# Reshaping a minibinder against a molybdopterin synthase subunit

The surface this binder covers has two parts: a patch of strands and loops with a short helix beside it, and a helix near the target's C-terminus that mixes hydrophobic and charged side chains. The target is the molybdopterin synthase sulfur carrier subunit from winged insects (Pterygota), and the binder is an 86-residue protein with three helices.

Target: MMTNNLKVPVKVLFFAKARELSGRKESELEIECSLTYECLLDTLVKEFSLELVENHLILAVNQEYKSAGHNIVLKAGDEIAVIPPLSGARRQALQNSIDPLVSGEV

Starting binder: DLSLLYDMSQTGIDLYEHVRRIRKGHFYAEYAIRIFETIIEVIDESERKYKAKHEIVSRIHEELKEYLKMSKKLLKEIKAAEAANQ

Folding the sequences together gives this model.
Amino acid sequence: MMTNNLKVPVKVLFFAKARELSGRKESELEIECSLTYECLLDTLVKEFSLELVENHLILAVNQEYKSAGHNIVLKAGDEIAVIPPLSGARRQALQNSIDPLVSGEV
Amino acid sequence: DLSLLYDMSQTGIDLYEHVRRIRKGHFYAEYAIRIFETIIEVIDESERKYKAKHEIVSRIHEELKEYLKMSKKLLKEIKAAEAANQ
């Protein structure tokens, strides 16, 4: 749905892989004050280059997790947190980086 | 290379500090705990496997154990506060 509702400025916080992909810890975003979860997710993915984690993102609005199938109502100054779950691939990458250091094989 | 360890550690610390400041959002604390536990488990596994320790990794290991403790305490406090407001 292309909304023509009032847009409001919100703060977006990026954690973990989302911070790496977006290149920042936080940003401001002007977005429709009433939209579906799916529209919010699509907007965040496209605006902040989050396609690699799109299907695994956890979104929180004002410290409350949101899920698919919900409409979301936003006010100016609201906080959206973008949190990808910790992946097995990232855990393995950490293991691969630490093992040589501990073993002395640098 | 220490860069991933630093990045993951700082992400967890940033989440913990955010929750400590706002005193809300137990899910952020839960995620920080998961990050800290993951890093600690990886370090434990490596140290057990090679029967060795790396100075910098060990220092971060001890620091994250303290953050894990603090995060769990903070999570309990926040959950208690959230239940009281129902």

Structures and outcomes here are computed rather than measured, with each effect drawn from a comparison of predicted interfaces. Every round makes swaps in the baseline, the best binder so far.

## Round 1: E41D+V42I

On binder helix 2, Glu41 forms a salt bridge with target Arg91, and Val42 rests against Arg91, Leu94 and Gln95. The E41D+V42I form is predicted to perform on a par with the baseline, which stays. Ile42 keeps the same neighbours, while the shorter Asp41 hardly reaches Arg91 and binder Glu45 also loses its bridge to it. These bridges may contribute little.

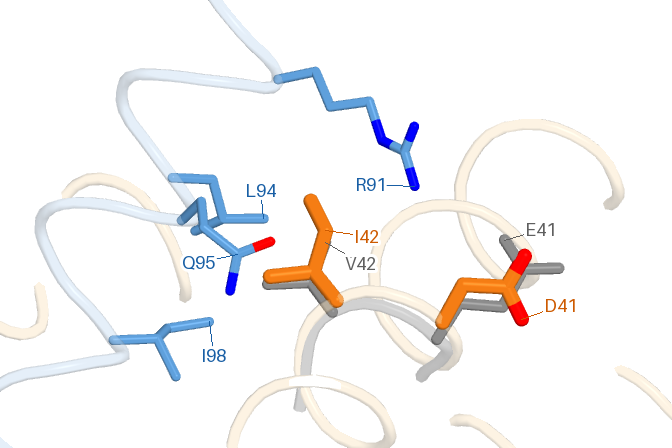
E41D+V42I beside target Arg91, Leu94, Gln95 and Ile98, with old side chains gray, new ones orange and target residues blue. These views use one predicted model apiece and draw its polar contacts as dashes; the description keeps to bonds found in a majority of the models.

## Round 2: Y50H+H54D

Binder Tyr50, on helix 2, touches target Asp99, Val102 and Ser103; His54, in the following loop, touches target Leu101 and Val102. If we introduce both swaps, we see far tighter predicted binding, and this becomes the baseline.

His50 gives up Asp99 and Asp54 gives up Val102, while distant binder Phe27 gains contact with target Ala60 and Gln63. The binder may settle better overall, but neither swap can be credited alone.

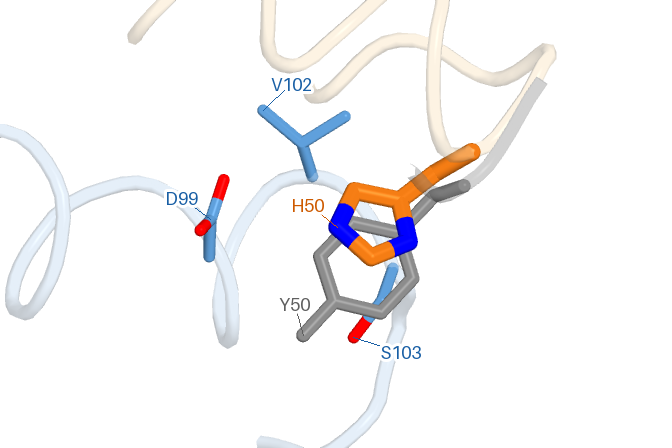
Y50H beside target Asp99, Val102 and Ser103.

## Round 3: R21A+D54H

Binder Arg21, on helix 1, has no lasting target contact, and Asp54 touches target Leu101. With R21A+D54H, the modelled binder holds about as firmly, so the baseline stays. Ala21 remains out of contact and His54 regains target Val102. Aspartate at 54 therefore seems dispensable in this setting.

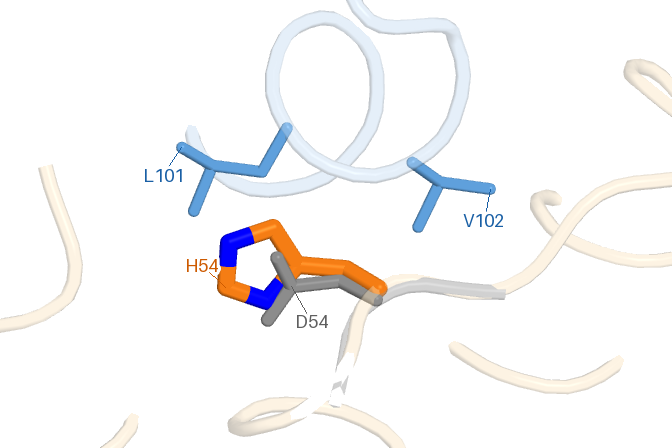
D54H beside target Leu101 and Val102.

## Round 4: D14E+I39F

Binder Asp14, on helix 1, touches target Phe15, hydrogen-bonds to the Ala16 backbone and pairs with Arg19. Binder Ile39 meets target Leu94. The D14E+I39F form is predicted to perform far worse than the baseline.

Both new residues keep those contacts, but binder Thr11 loses target Pro84, and binder Phe27 loses its fit against Ala60 and Gln63. The larger side chains may nudge the helices out of position.

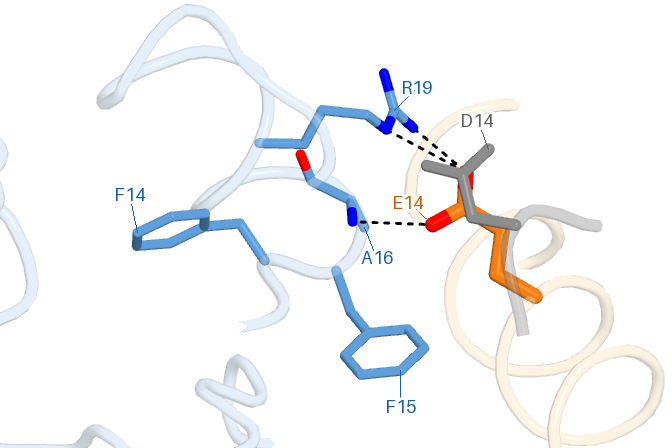
D14E beside target Phe14, Phe15, Ala16 and Arg19.

## Round 5: H50Y+I78V

Binder His50 lies against target Val102 and Ser103, while Ile78, on helix 3, makes no consistent target contact. Introducing H50Y+I78V gives much looser predicted binding. Tyr50 regains target Asp99, and binder Thr11 loses target Pro84. The smaller Val78 might disturb the binder's own packing, but the two effects cannot be separated.

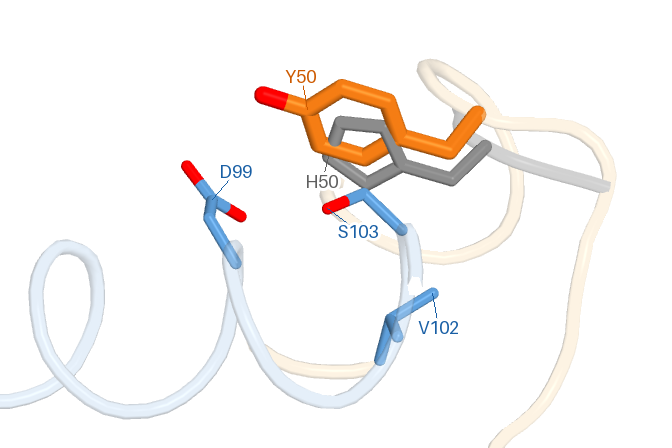
H50Y beside target Asp99, Val102 and Ser103.

## Round 6: T38V+H50Y

Binder Thr38, midway along helix 2, sits against target Leu86 and Arg91, and His50 against Val102 and Ser103. With T38V+H50Y, the binder is expected to hold far less firmly. Val38 keeps its neighbours despite losing a hydroxyl, and Tyr50 adds target Asp99. The contacts do not explain the drop.

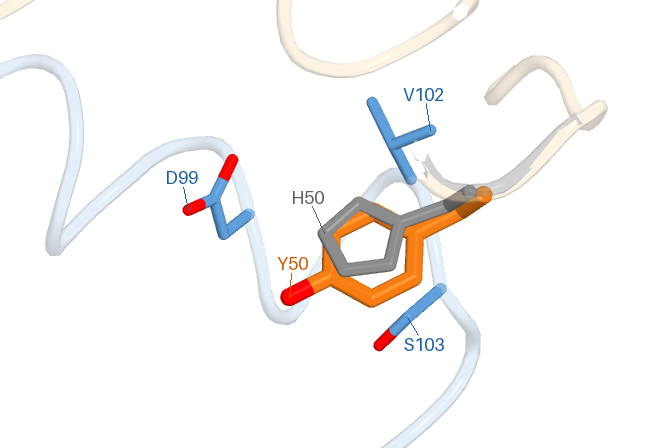
H50Y with target Asp99, Val102 and Ser103.

## Round 7: F27L+D54G

Binder Phe27, early in helix 2, lies across target Ala60, Gln63 and Tyr65, with a backbone hydrogen bond to Gln63. Binder Asp54 touches target Leu101. The F27L+D54G form performs worse than the baseline in the prediction.

Leu27 engages only Tyr65, Gly54 merely grazes target Val102, and binder Ala52 loses Val102. Leucine may cover this patch less well than a ring, and glycine may loosen the loop.

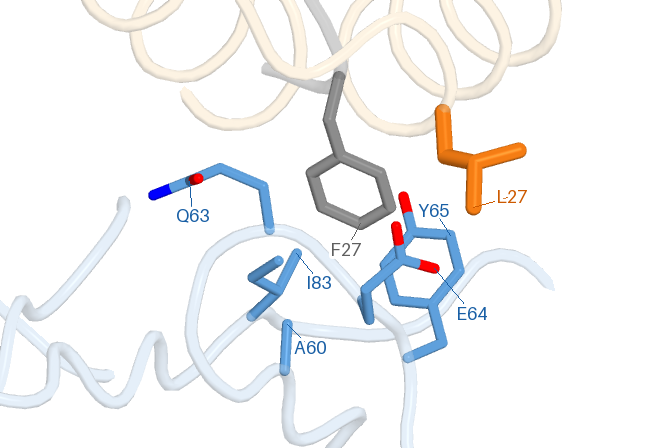
F27L beside target Ala60, Gln63, Glu64, Tyr65 and Ile83.

## Round 8: L4D+D54P

Binder Leu4, on helix 1, rests on target Ala93 and Leu94, and Asp54 on Leu101. If we make these swaps, computed binding is far looser. Asp4 retains only Ala93, and Pro54 shifts to target Val102. A charge on a hydrophobic surface is probably costly, and proline may also strain the loop.

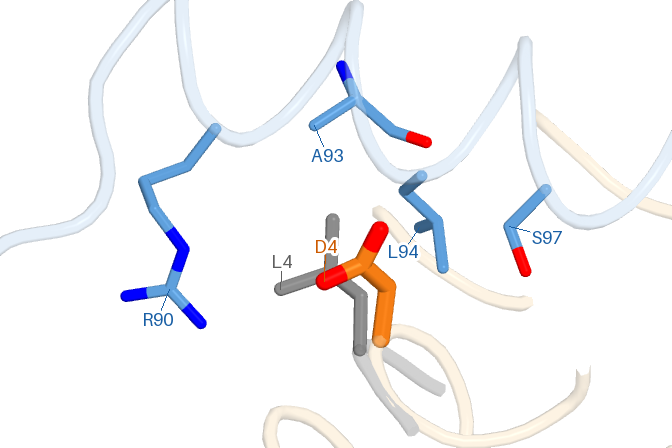
L4D beside target Arg90, Ala93, Leu94 and Ser97.

## Round 9: F27Y+E47D

Binder Phe27 covers target Ala60, Gln63 and Tyr65, while Glu47 only brushes Val102. With F27Y+E47D, the modelled binder holds much less firmly. Asp47 stays marginal, and Tyr27 is left with a backbone hydrogen bond to Tyr65. The added hydroxyl may not fit where the plain ring does.

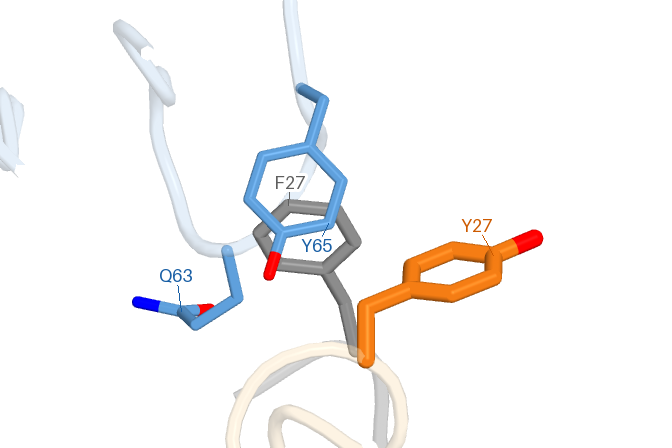
F27Y beside target Gln63 and Tyr65, with the old binder laid onto the new pose.

## Round 10: D14A+A52L

Binder Asp14 engages target Phe15, Ala16 and Arg19, and the binder's loop residue Ala52 touches Val102. The D14A+A52L form is predicted to fall far below the baseline. Ala14 makes neither the hydrogen bond nor the salt bridge, and Leu52 moves to target Ser103. Losing the carboxylate is a plausible cause, as is crowding at the loop.

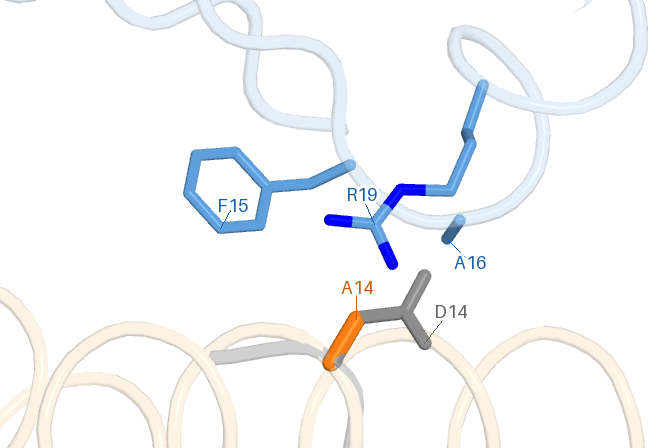
D14A beside target Phe15, Ala16 and Arg19.

## Round 11: Y28T+T38F

Binder Tyr28 spans target Leu13, Gln63, Glu79 and Ala81, hydrogen-bonding to Glu79; Thr38 meets target Leu86 and Arg91. Introducing both swaps makes predicted binding far looser. The binder's placement is too uncertain to read new contacts from. Removing a broad ring at 28 or forcing one in at 38 could each spoil the fit.

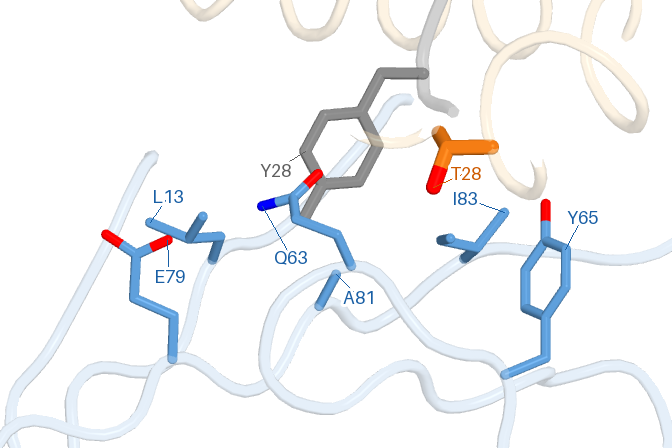
Y28T beside target Leu13, Gln63, Tyr65, Glu79, Ala81 and Ile83.

## Round 12: D14S+F27T

Binder Asp14 bonds to target Ala16 and Arg19, and Phe27 covers target Ala60, Gln63 and Tyr65. With D14S+F27T, the expected hold is far weaker. Ser14 only touches target Phe15, and Thr27 only hydrogen-bonds to the Gln63 backbone. Small polar groups apparently cannot stand in for the charge and the ring together.

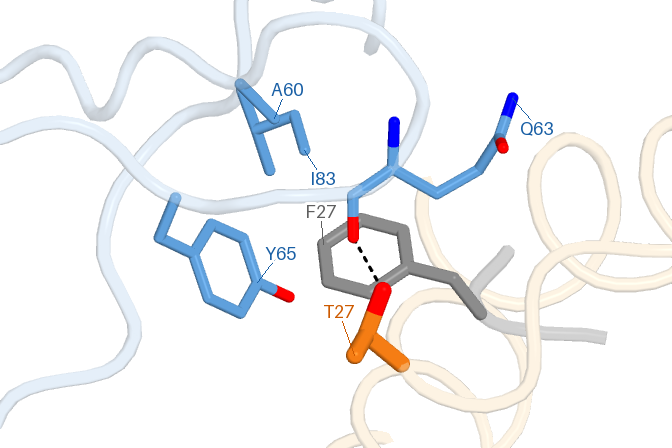
F27T beside target Ala60, Gln63, Tyr65 and Ile83.

## Round 13: D1Y+H50L

The binder's N-terminal Asp1 skims target Ser97 and Leu101, and His50 touches Val102 and Ser103. The D1Y+H50L form is predicted to perform far worse than the baseline.

Tyr1 spreads over target Ser97, Pro100, Leu101 and Val106, and Leu50 adds Asp99. However, binder Asp14 loses its bond to target Ala16, and binder Thr11 and Ser46 lose Pro84 and Val102, respectively. Gains at the edge may come at the expense of the fit elsewhere.

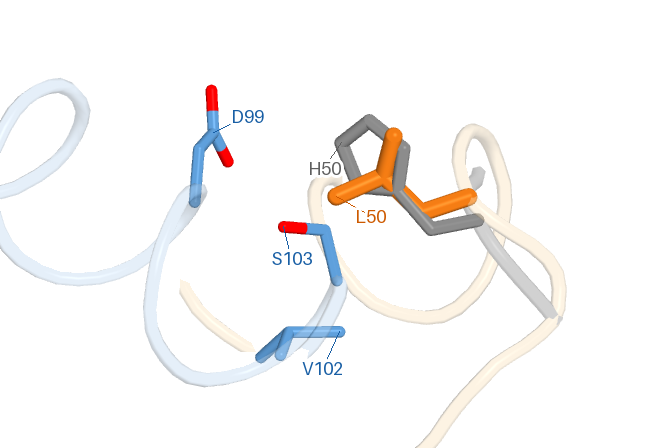
H50L beside target Asp99, Val102 and Ser103.

## Round 14: L5R+D54L

Binder Leu5 nestles against target Leu94 and Ile98, and Asp54 against Leu101. If we introduce L5R+D54L, we see much looser modelled binding. Arg5 loses Ile98; Leu54 keeps Leu101, but nearby binder Ala52 loses target Val102. Arginine probably suits this hydrophobic face poorly, though the loop swap may contribute.

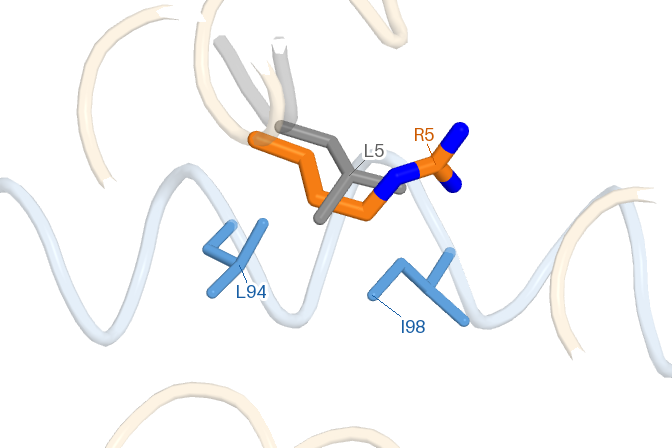
L5R beside target Leu94 and Ile98.

## Round 15: Y31L+H50M

Binder Tyr31, on helix 2, touches target Tyr65, Ile83 and Leu86 and hydrogen-bonds to the backbone of Pro84 and Leu86. Binder His50 touches target Val102 and Ser103. With Y31L+H50M, the binder is predicted to hold about as firmly, and the baseline stays.

Leu31 keeps only Ile83, while Met50 adds target Asp99. Either the tyrosine's network matters less than it appears to, or methionine compensates.

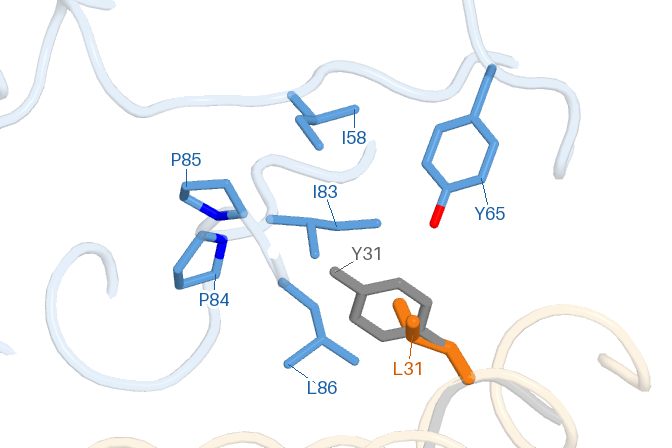
Y31L beside target Ile58, Tyr65, Ile83, Pro84, Pro85 and Leu86.

## Round 16: H18T+F27V

Binder His18, on helix 1, leans on target Leu13 and Phe15, and Phe27 on Ala60, Gln63 and Tyr65. The H18T+F27V form is computed to perform far worse than the baseline. Thr18 loses regular contact, and Val27 engages only Tyr65. These short, branched side chains probably lack the reach of the rings.

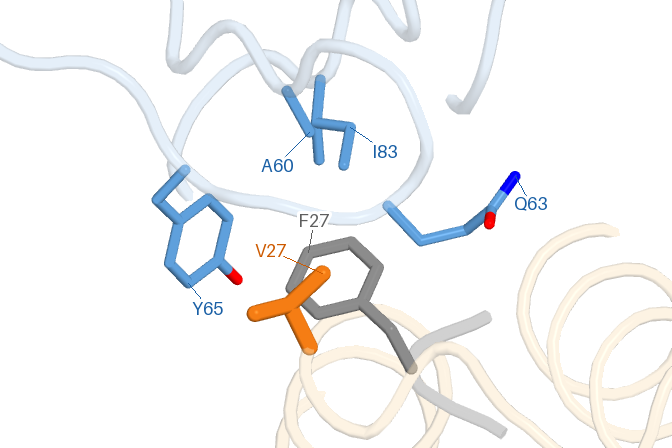
F27V beside target Ala60, Gln63, Tyr65 and Ile83.

## Round 17: T11N+D14L

Binder Thr11 touches target Ala16 and Pro84, one helical turn from Asp14 and its bonds to Ala16 and Arg19. Making both swaps gives far looser predicted binding. Asn11 takes up hydrogen bonds to Arg19 and the Ala16 backbone, while Leu14 scarcely meets target Phe15. Neutral hydrogen bonds may be a poor substitute for the salt bridge.

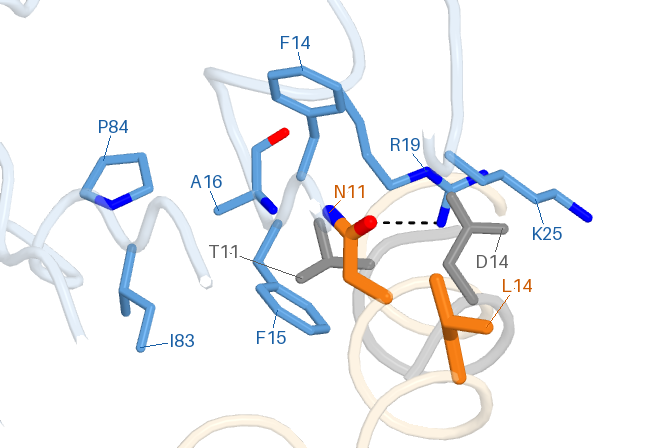
T11N+D14L among target residues including Phe15, Ala16, Arg19 and Pro84.

## Round 18: E45Y+S46V

On binder helix 2, Glu45 grazes target Gln95, while Ser46 hydrogen-bonds to target Asp99 and touches Val102. With E45Y+S46V, the modelled binder holds far less firmly.

Tyr45 rests on Gln95, and Val46 meets target Ile98, Asp99 and Val102 without the hydrogen bond. Covering a carboxylate with a nonpolar group may be costly, although binder His50 now bonds to Asp99. Binder Asp14 also loses its bond to target Ala16.

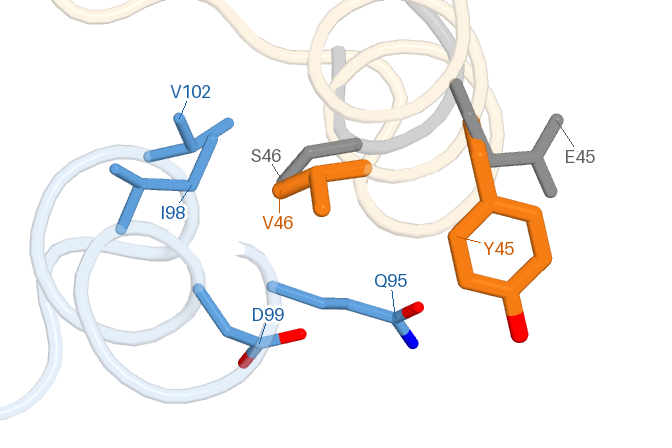
E45Y+S46V beside target Gln95, Ile98, Asp99 and Val102.

## Round 19: H26S+H50Y

Binder His26, on helix 2, only brushes target Gln63, and His50 touches Val102 and Ser103. The H26S+H50Y form is predicted to perform better than the baseline and replaces it.

Ser26 remains marginal, Tyr50 regains target Asp99, and binder Val42 recovers a backbone hydrogen bond to target Gln95. Those gains also appear in rounds 5 and 6, which fare badly, so the accompanying swap seems to matter. The contacts do not show how Ser26 might help.

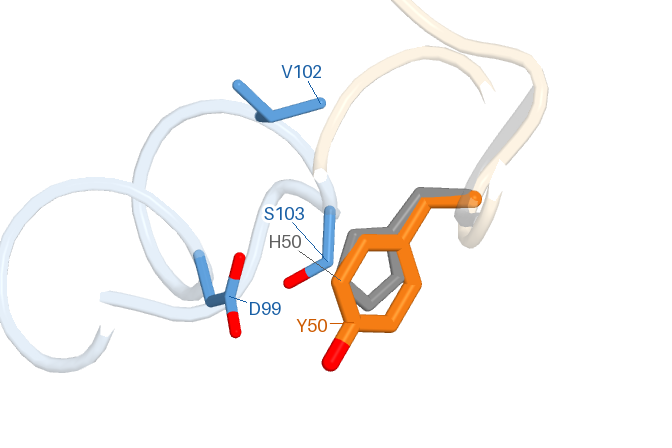
H50Y next to target Asp99, Val102 and Ser103.

## The best design

The round 19 binder is the best overall, with far stronger predicted binding than the start. Because position 50 returns to tyrosine, its net change is just H26S+H54D.

Final binder: DLSLLYDMSQTGIDLYEHVRRIRKGSFYAEYAIRIFETIIEVIDESERKYKAKDEIVSRIHEELKEYLKMSKKLLKEIKAAEAANQ

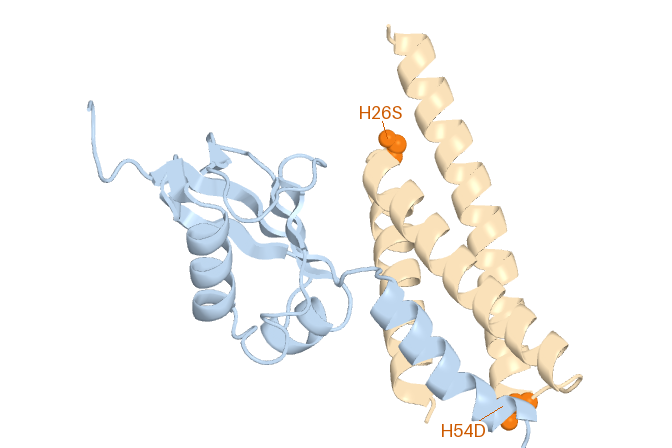
The final complex, with the target pale blue, the binder pale orange and the changed side chains, Ser26 and Asp54, as orange spheres.

## What this target wants

Around the target's strands, the predictions favor binder Asp14 facing Ala16 and Arg19, and a plain phenyl ring at binder position 27 over Ala60, Gln63 and Tyr65. Every replacement at either position fares worse, though always alongside another swap. The binder's His18 and Tyr28 rings also look worth keeping, on thinner evidence.

Along the target's C-terminal helix, the predictions favor hydrophobic binder residues at 4 and 5 against Leu94, and a small hydrogen-bond donor at 46 facing Asp99. Binder positions 31, 41 and 42 appear more forgiving. Positions 50 and 54 depend on context, with Tyr50 and Asp54 doing best alongside Ser26.

The predictions argue against charges on the hydrophobic face, extra bulk at positions 38, 39 and 52, and glycine or proline at 54. Added contacts alone are a poor guide, since a gain at one end of this interface can come with a loss at the other.